# A nanobody on an IS630 transposase: nonpolar patches and acidic borders

The surface covered by this nanobody was a mixed one. A largely hydrophobic strand and the loop following it were flanked by two helices, each bearing acidic side chains. It belonged to an IS630 family transposase from Bacteroidota.

Target sequence: MLQTPLCFETVNLYFQDESRFGLFTRNGKALTALGVKPICAFHQVFKSLYLFGAFSPVNGDSFLLEMPFCNADSFQLYLDEFSKQNPNEFKIIVLDNGAFHKAKALKIPDNIAFIFLPPYSPELNPAENMWARFKRSFTNKLFKTLDEVSDFIGEFTKKLTPQSIQTTCAFEYAVSGINWTK

Starting nanobody: DVQLVESGGGLVQAGGSLRVSCAASGRDFNFYTVGWFRQAPGKEREFVAAIKGSRGSKYYADSVKGRFTISRDSAKNTVYLQMNSLKPEDTAVYYCAAVLFGAWPSFNDEEYYSYWGQGTQVTVSS

This is the structural model for those sequences.
């Protein structure tokens, strides 16, 4: 049972997830020329960045941060900053059962509560559809540095509208759950 | 929350050098993009330089490239702006600003910076 403190003005529902982005050619297939053996050019990812994101099917609000690591310390910082966005909004965050999401040292802000998805259930998290949109936008793009990847993510993020987020995240069960916060 | 305090401003002759500092408390600066902005009297605030998170990628306004260097000392939780070959038109209040690492898209857009210092005055005399 979810409890909201009396001092909060609104309640919102978010689906949260992390995704890794690195220097990796989308078209790392072997190049074939007449009479030449194909060369497989899959570059091993040398560096990664992580995008932490929460997306609301209710009103399309979101909170995205790029982080250098995907661990408990990064998640703590993410939650602390997320809590400052609309601080009078109580945030119900649906997320996976990852170990760092359940870390004992985690200090959950007063305006945030968690609901954990069943294990191995990515199809239940609409945030996966958001990651698919990001990754599709990389199709046919070539990046030489991790900074170029970061800049591209930033430009794509600028173009997200609340309506497009709602459409991407509007799973039937997620929408019907909106009223359970009243 | 991160709190930012600038220091090191002052009066310097044209052609001289000055280093301004931005010390942070409350949070580890390695999680932040840190930018320097400046505002001359009667002018709009403008971007000067930025350094991204732990990767340390550095960005400069065209007007300061080759003369200014931004750097980070993680042990002191401090970002520096080394200003060489100073010109009278570099006279301004210099502001330090921070936003969480990789928070959207433009290191030169002051609207995306969440935390600001009070500013430090730099005056370049002829």
């Amino acid at each position: 049972m979810l409890q909201t403190p009396l001092c909060f003005e609104t309640v919102n529902l978010y689906f949260q997830d992390e995704s890794r982005f690195g220097l990796f050619t989308r078209n790392g297939k072997a190049l074939t020329a007449l009479g030449v053996k194909p060369i497989c050019a899959f570059h091993q990812v040398f560096k990664s960045l992580y995008l932490f994101g929460a997306f609301s099917p209710v009103n399309g609000d979101s909170f995205l941060l790029e982080m250098p690591f995907c661990n408990a310390d990064s998640f703590q910082l993410y939650l602390d900053e997320f809590s400052k966005q609309n601080p009078n909004e109580f945030k119900i965050i649906v997320l996976d059962n990852g170990a760092f999401h359940k870390a004992k040292a985690l200090k959950i802000p007063d305006n945030i509560a968690f609901i954990f998805l069943p294990p191995y259930s990515p199809e239940l998290n609409p945030a996966e559809n958001m990651w698919a949109r990001f990754k599709r936008s990389f199709t046919n793009k070539l990046f030489k540095t991790l900074d170029e990847v970061s800049d591209f993510i930033g430009e794509f993020t600028k173009k997200l509208t609340p309506q497009s987020i709602q459409t991407t995240c509007a799973f039937e069960y997620a929408v019907s759950g909106i009223n359970w916060t009243k | 929350d991160v709190q930012l305090v600038e220091s090191g401003g002052g009066l310097v002759q044209a052609g001289g050098s000055l280093r301004v500092s931005c010390a942070a408390s409350g949070r580890d600066f390695n999680f932040y993009t840190v930018g320097w902005f400046r505002q001359a009297p009667g002018k709009e605030r403008e971007f000067v330089a930025a350094i991204k998170g732990s990767r340390g990628s550095k960005y400069y306004a065209d007007s300061v490239k080759g003369r200014f260097t931004i750097s980070r000392d993680s042990a002191k939780n401090t970002v520096y702006l080394q200003m060489n070959s100073l010109k009278p038109e570099d006279t301004a209040v210099y502001y330090c600003a921070a936003v969480l690492f990789g928070a959207w898209p433009s290191f030169n857009d002051e609207e995306y910076y969440s935390y600001w210092g009070q500013g430090t005055q730099v005056t370049v005399s002829s």

Nothing was measured in a laboratory; every structure and outcome was computed. Residues are numbered sequentially along each chain, without an antibody numbering scheme. All mutations were in the binder, and each step was compared with the parent, the best design up to that point.

## The two helices

The first step was Y59P+L100F. In CDR3, L100 lay against the target's L65, L77 and E81, while Y59 in CDR2 had no lasting contact. Set against the parent, the variant's predicted affinity came out far behind, and it could not be placed reliably on the target. Phenylalanine may have crowded the site, or proline may have distorted CDR2.

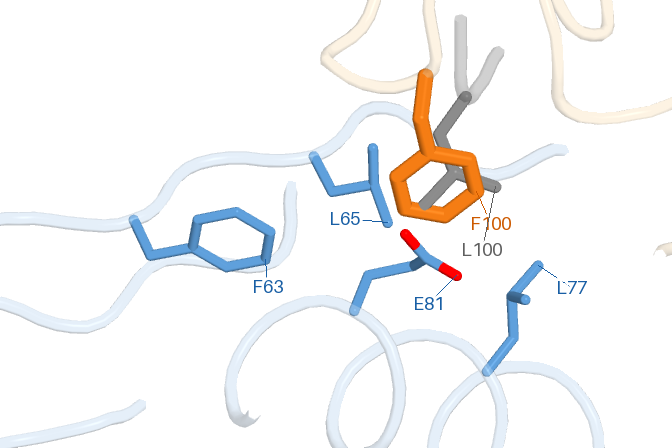
L100F near target F63, L65, L77 and E81, with the old side chain gray, the new one orange and target residues blue. Throughout, dashed lines are the polar contacts of just the one model drawn; the description keeps to bonds found in a majority of the models.

R27D+L100E altered the same leucine along with R27 of CDR1, which rested on target L77 and formed a salt bridge with D80. Given this pair, the binder was predicted to bind far worse, and its position became uncertain. Both new carboxylates would have faced an already acidic helix, so repulsion was a likely cause.

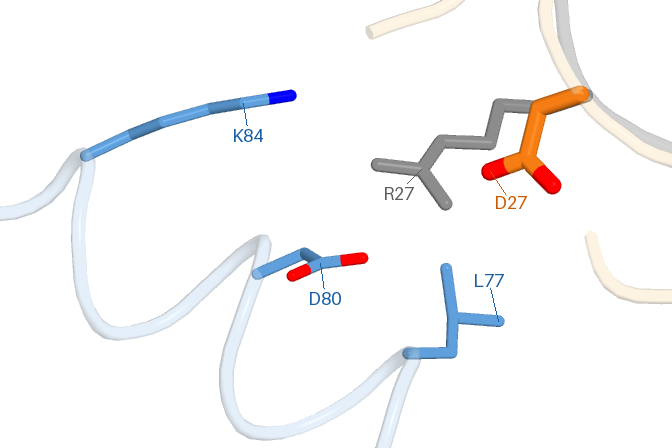
R27D overlaid on the parent's pose, near target L77, D80 and K84.

R27Y+Y32P replaced that arginine again, together with Y32, a CDR1 residue that grazed target L77. Affinity was estimated to be far lower than the parent's, and no dependable binding mode emerged. Tyrosine could not supply the charge opposite D80, and proline may have bent the loop.

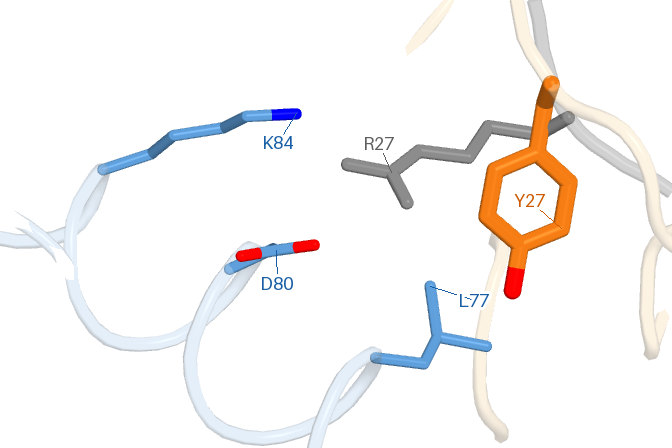
R27Y overlaid on the parent's pose, near target L77, D80 and K84.

Y32H+Y115H changed two tyrosines, the one near target L77 and one in CDR3 that hydrogen-bonded to target E81 and K84. With both histidines, predicted affinity fell steeply and the arrangement of the complex was unclear. The shorter histidine perhaps could not reach the partners of the Y115 hydroxyl.

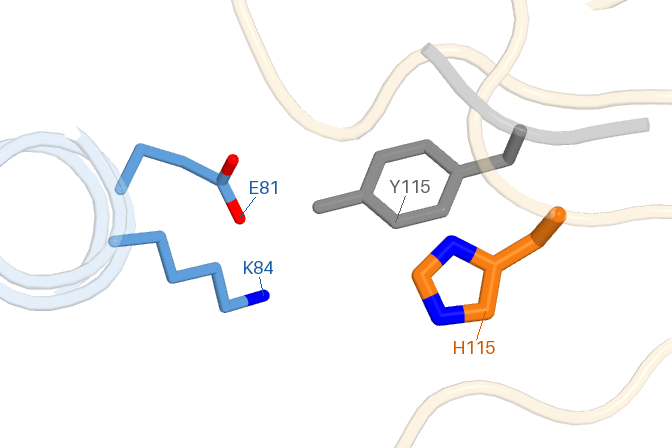
Y115H beside target E81 and K84.

In S57D+Y112F, the CDR2 serine had touched and hydrogen-bonded to D147 on the target's other helix, whereas Y112 of CDR3 had no regular partner. The mutations rendered the binder far less potent at binding in the prediction, with no settled pose. Exchanging a hydrogen-bond donor for a carboxylate beside D147 was the likelier problem.

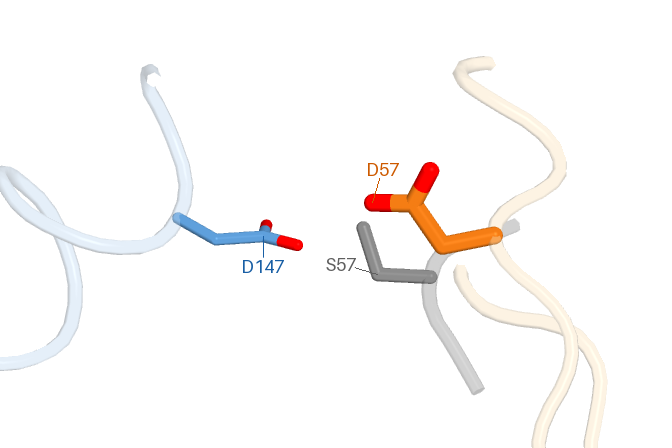
S57D beside target D147.

Y32W+L100I returned to two binder residues that met target L77, the tyrosine lightly and the leucine closely. Computed affinity came out behind the parent's, and the placement was again doubtful. A bulkier ring or a branch nearer the backbone may have fitted poorly.

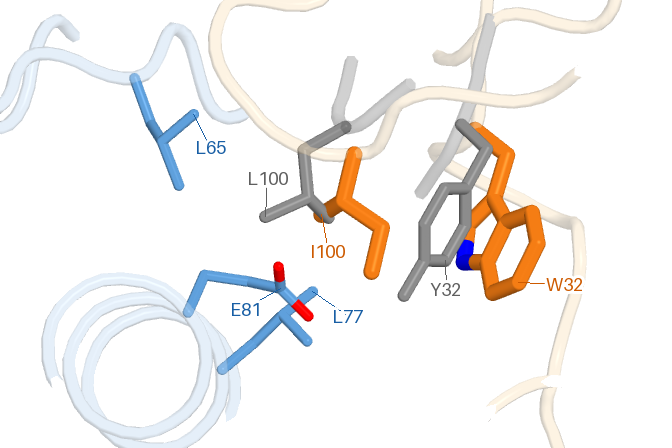
L100I and Y32W overlaid on the parent's pose, near target L65, L77 and E81.

## The loop and the neighboring nonpolar surface

F31L+S54V acted around target P68. F31 in CDR1 lay on P68 and L77, and S54 in CDR2 brushed P68. Given these mutations, the binder was predicted to bind better, and the variant became the parent. L31 only skimmed P68 and L77, and V54 only skimmed P68. The binder also lost the hydrogen bond from K52 to S150 and the contacts of L100 with L77 and P105 with K158, so the contacts did not explain the gain.

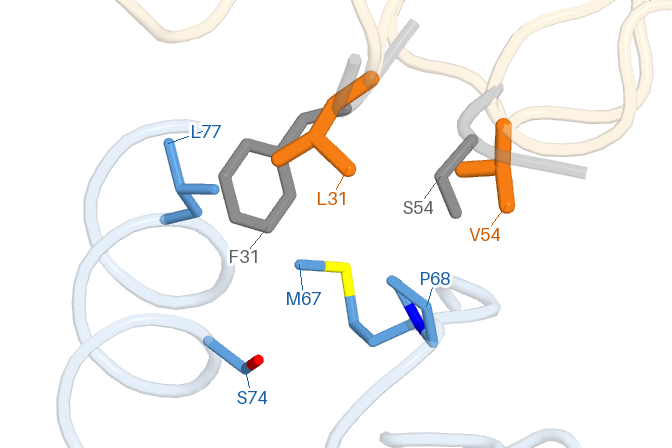
F31L and S54V near target M67, P68, S74 and L77.

R27L+W104D followed. R27 still met target L77 and D80. In this parent, W104 of CDR3 nestled among target L51, L64, L65, E66, I153 and G154 and hydrogen-bonded to S150, including its backbone. Affinity was estimated to be far below the parent's, with no trustworthy pose. Aspartate would have put a charge in a mostly nonpolar pocket, while leucine could not keep the salt bridge.

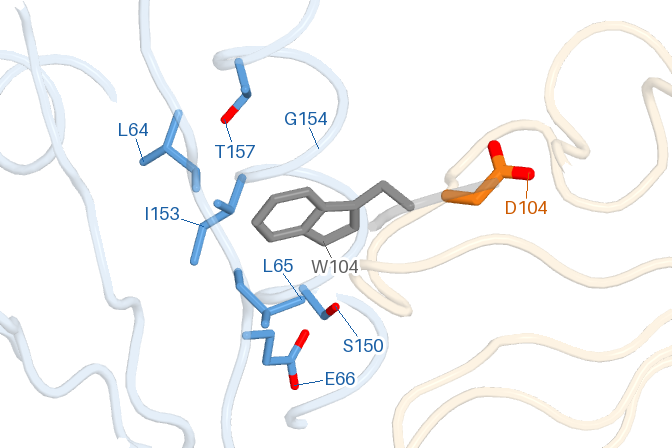
W104D among target L64, L65, E66, S150, I153 and G154.

N30D+L100P changed a CDR1 asparagine with no consistent contact and the leucine that now touched target L65 and E81. With this pair, predicted affinity rose, and the variant became the parent, retaining L31 and V54. D30 merely grazed P68, but P100 reached L65, L77 and E81, and binder L31 settled onto M67, F69 and L77. Binder K52 lost its salt bridge to D151, and R55 its packing against D147. Compact, rigid proline may have let the loops sit closer, though its effect could not be separated from that of D30.

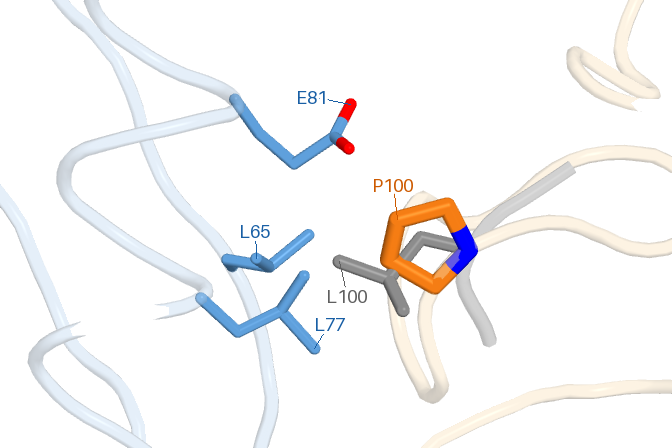
L100P beside target L65, L77 and E81.

In L31M+G102L, the leucine had spanned target M67, P68, F69 and L77, and the CDR3 glycine had lightly touched E66. The pair rendered the modelled binder far less potent at binding. M31 kept only L77. L102 reached L65, but binder W104 left L51 and L64, and R55 lost its salt bridge to D147. The added bulk at 102 may have displaced these neighbors.

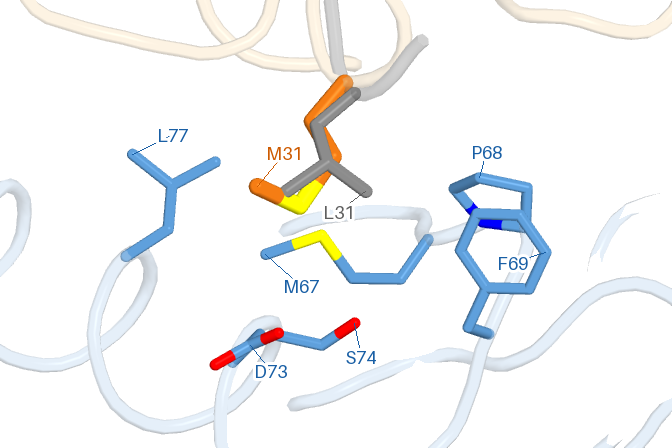
L31M near target M67, P68, F69 and L77.

## The strand and the acidic pair E66 and D147

Y32V+R55K changed the tyrosine now resting on target L77 and a CDR2 arginine that bridged E66 and D147 while lying against L146. Predicted affinity came out far behind the parent's, and the binder found no reliable position. Lysine kept the charge but lacked the broad guanidinium group suited to engaging two carboxylates; valine may also have fallen short of L77.

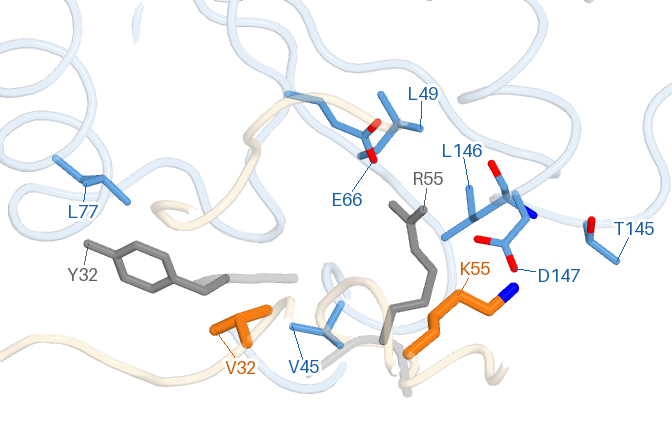
R55K and Y32V overlaid on the parent's pose, near target E66, L77, L146 and D147.

F101G+G102R removed a CDR3 ring that covered target E66, M67 and P68, and enlarged the adjacent glycine near E66. So altered, the binder was expected to bind worse. R102 formed salt bridges with E66 and D147 and a backbone-to-backbone hydrogen bond with E66, but G101 hardly met the strand. Binder K52 traded E66 for D151, and W104 lost L64 and a hydrogen bond to S150. The new charge pairs apparently did not repay these losses.

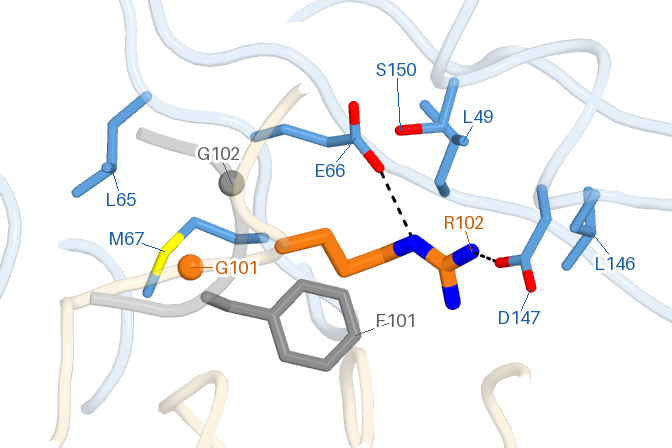
G102R and F101G near target L65, E66, M67 and D147.

V54P+F101L replaced the same ring and the valine, which by now lay on target P68 and F69. Affinity was estimated to be lower than the parent's. Each new residue held only P68. Binder W104 gained a hydrogen bond to E66 and a contact with T157, but K52 and R55 both lost their salt bridges to E66, with K52 turning to D151. Thinner coverage of the strand and loop was a plausible cause.

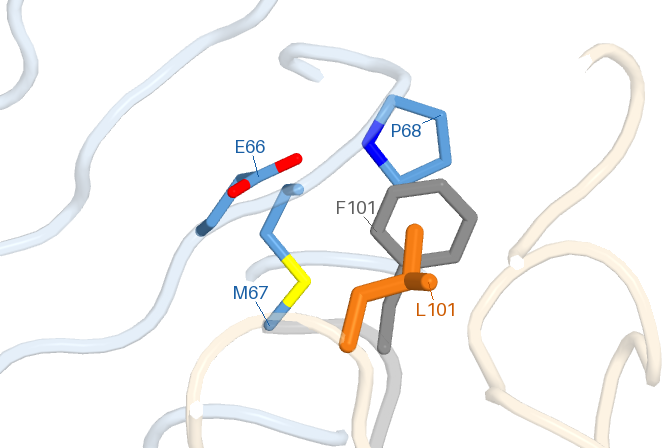
F101L beside target E66, M67 and P68.

R55N+Y115H touched both flanks: the arginine paired with target E66 and D147, and the tyrosine bonded to E81 and K84. With these mutations, computed affinity dropped sharply and the pose was unresolved. Short, neutral asparagine could form neither salt bridge, and histidine may again have been too short.

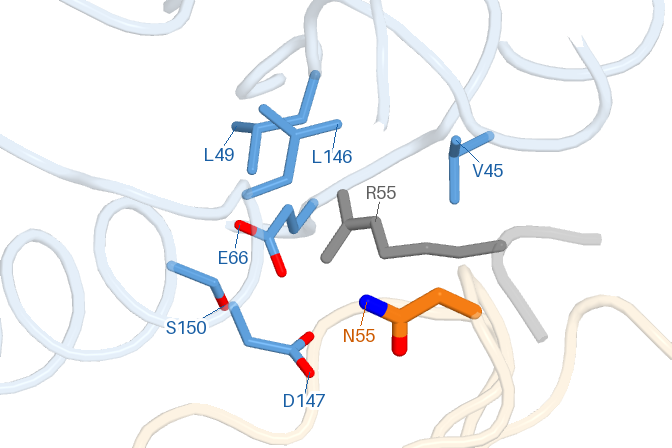
R55N near target E66, L146, D147 and S150.

K52H+F101L changed the CDR2 lysine, which in this parent formed a salt bridge with target E66 and a hydrogen bond with S150, and the ring over E66, M67 and P68. The pair rendered the binder far less potent at binding, as predicted from the model. H52 scarcely reached E66. L101 touched E66 and P68 and made a backbone hydrogen bond with E66, but missed M67. Binder L31 also slipped off M67 and F69, and V54 off F69, suggesting that lost charge and looser packing both mattered.

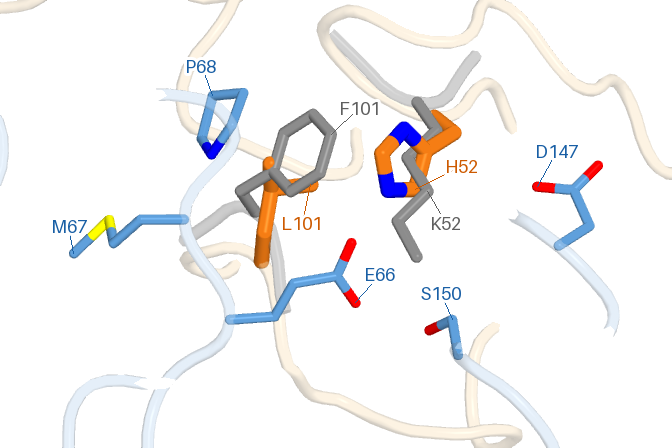
F101L and K52H near target E66, M67, P68 and S150.

## The hydrophobic sites on either side of the strand

L31I+W104M exchanged the leucine on target M67, P68, F69 and L77 and the tryptophan in the pocket between L64 and I153. Predicted affinity came out far behind the parent's. I31 just brushed L77, and M104 touched only E66. Binder Y59 gained a hydrogen bond to D151, but Y32 and P100 left L77, and V54 left F69. Nonpolar character alone seemed insufficient without the matching shape.

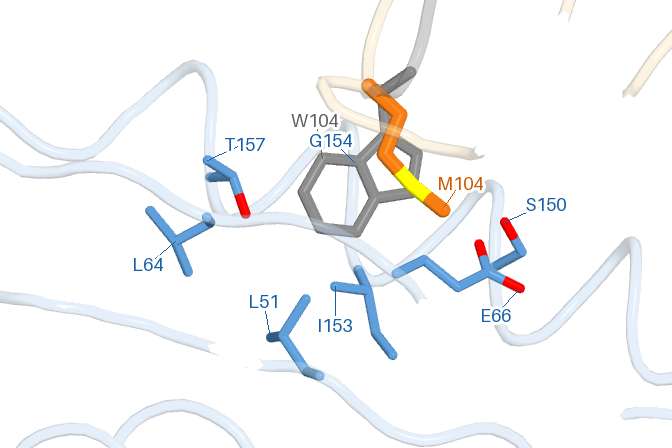
W104M near target L51, L64, E66, S150 and I153.

L31D+R55K altered that leucine and the arginine bridging target E66 and D147. Given both, the binder was predicted to bind far worse, and no clear complex formed in the model. Aspartate was probably ill suited to the greasy patch, and lysine may again have been a poor substitute for arginine.

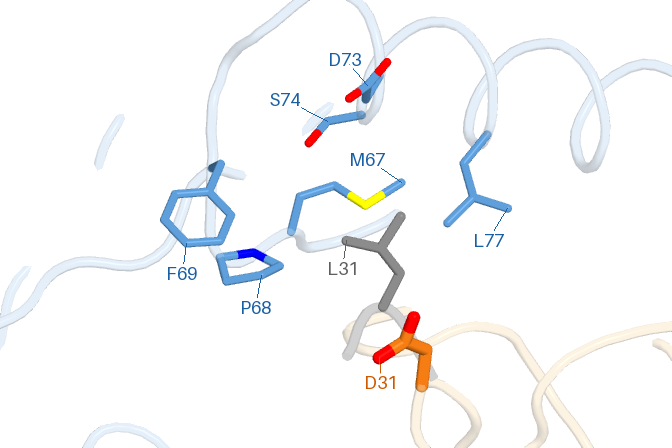
L31D near target M67, P68, F69, D73 and L77.

P100F+G102A enlarged the proline on target L65, L77 and E81 and the glycine near E66. Affinity was estimated to be far lower than the parent's. F100 kept all three partners and added M67, while A102 grazed E66 and S150. Binder Y32 gained a hydrogen bond to E81 and K52 a salt bridge to D151, but R27 lost L77 and D80, and L31 lost M67. The larger ring may have pushed CDR1 aside.

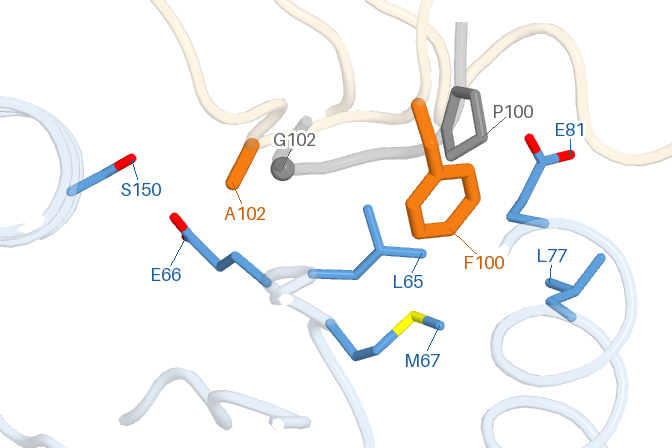
P100F and G102A near target L65, E66, M67, L77 and E81.

## The whole interface

The best design carried N30D+F31L+S54V+L100P. It was predicted to bind far better than the starting nanobody, although its modelled interface was only moderately certain.

Final nanobody: DVQLVESGGGLVQAGGSLRVSCAASGRDFDLYTVGWFRQAPGKEREFVAAIKGVRGSKYYADSVKGRFTISRDSAKNTVYLQMNSLKPEDTAVYYCAAVPFGAWPSFNDEEYYSYWGQGTQVTVSS

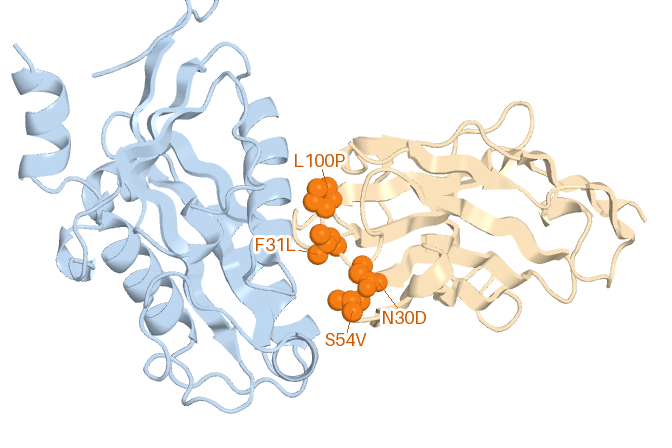
The final complex, with the target pale blue, the binder pale orange and side chains differing from the start as orange spheres.

Because mutations always came in pairs, the preference at any single position remained an inference. At the center, the predictions favored closely fitted nonpolar side chains on the binder: tryptophan at 104 in the pocket by target L64 and I153, phenylalanine at 101 across E66, M67 and P68, and proline at 100 against L65 and L77. Leucine at 31 and valine at 54 covered the target's loop, and tyrosine at 32 lay on L77.

Around that center, they favored positive charges and hydrogen-bond donors facing the target's acids: arginine at 27 for D80, lysine at 52 for E66, arginine at 55 for E66 and D147, serine at 57 and tyrosine at 59 for D147, and tyrosine at 115 for E81 and K84. The binder's framework D1 also paired with K84.

The predictions argued against carboxylates facing the acidic residues or nonpolar patches, an aromatic ring at 100, anything larger than glycine at 102, and smaller substitutes at 55, 101 or 104. Even conservative exchanges appeared in weaker predicted binders, and a new contact seemed of little value when its neighbors lost theirs.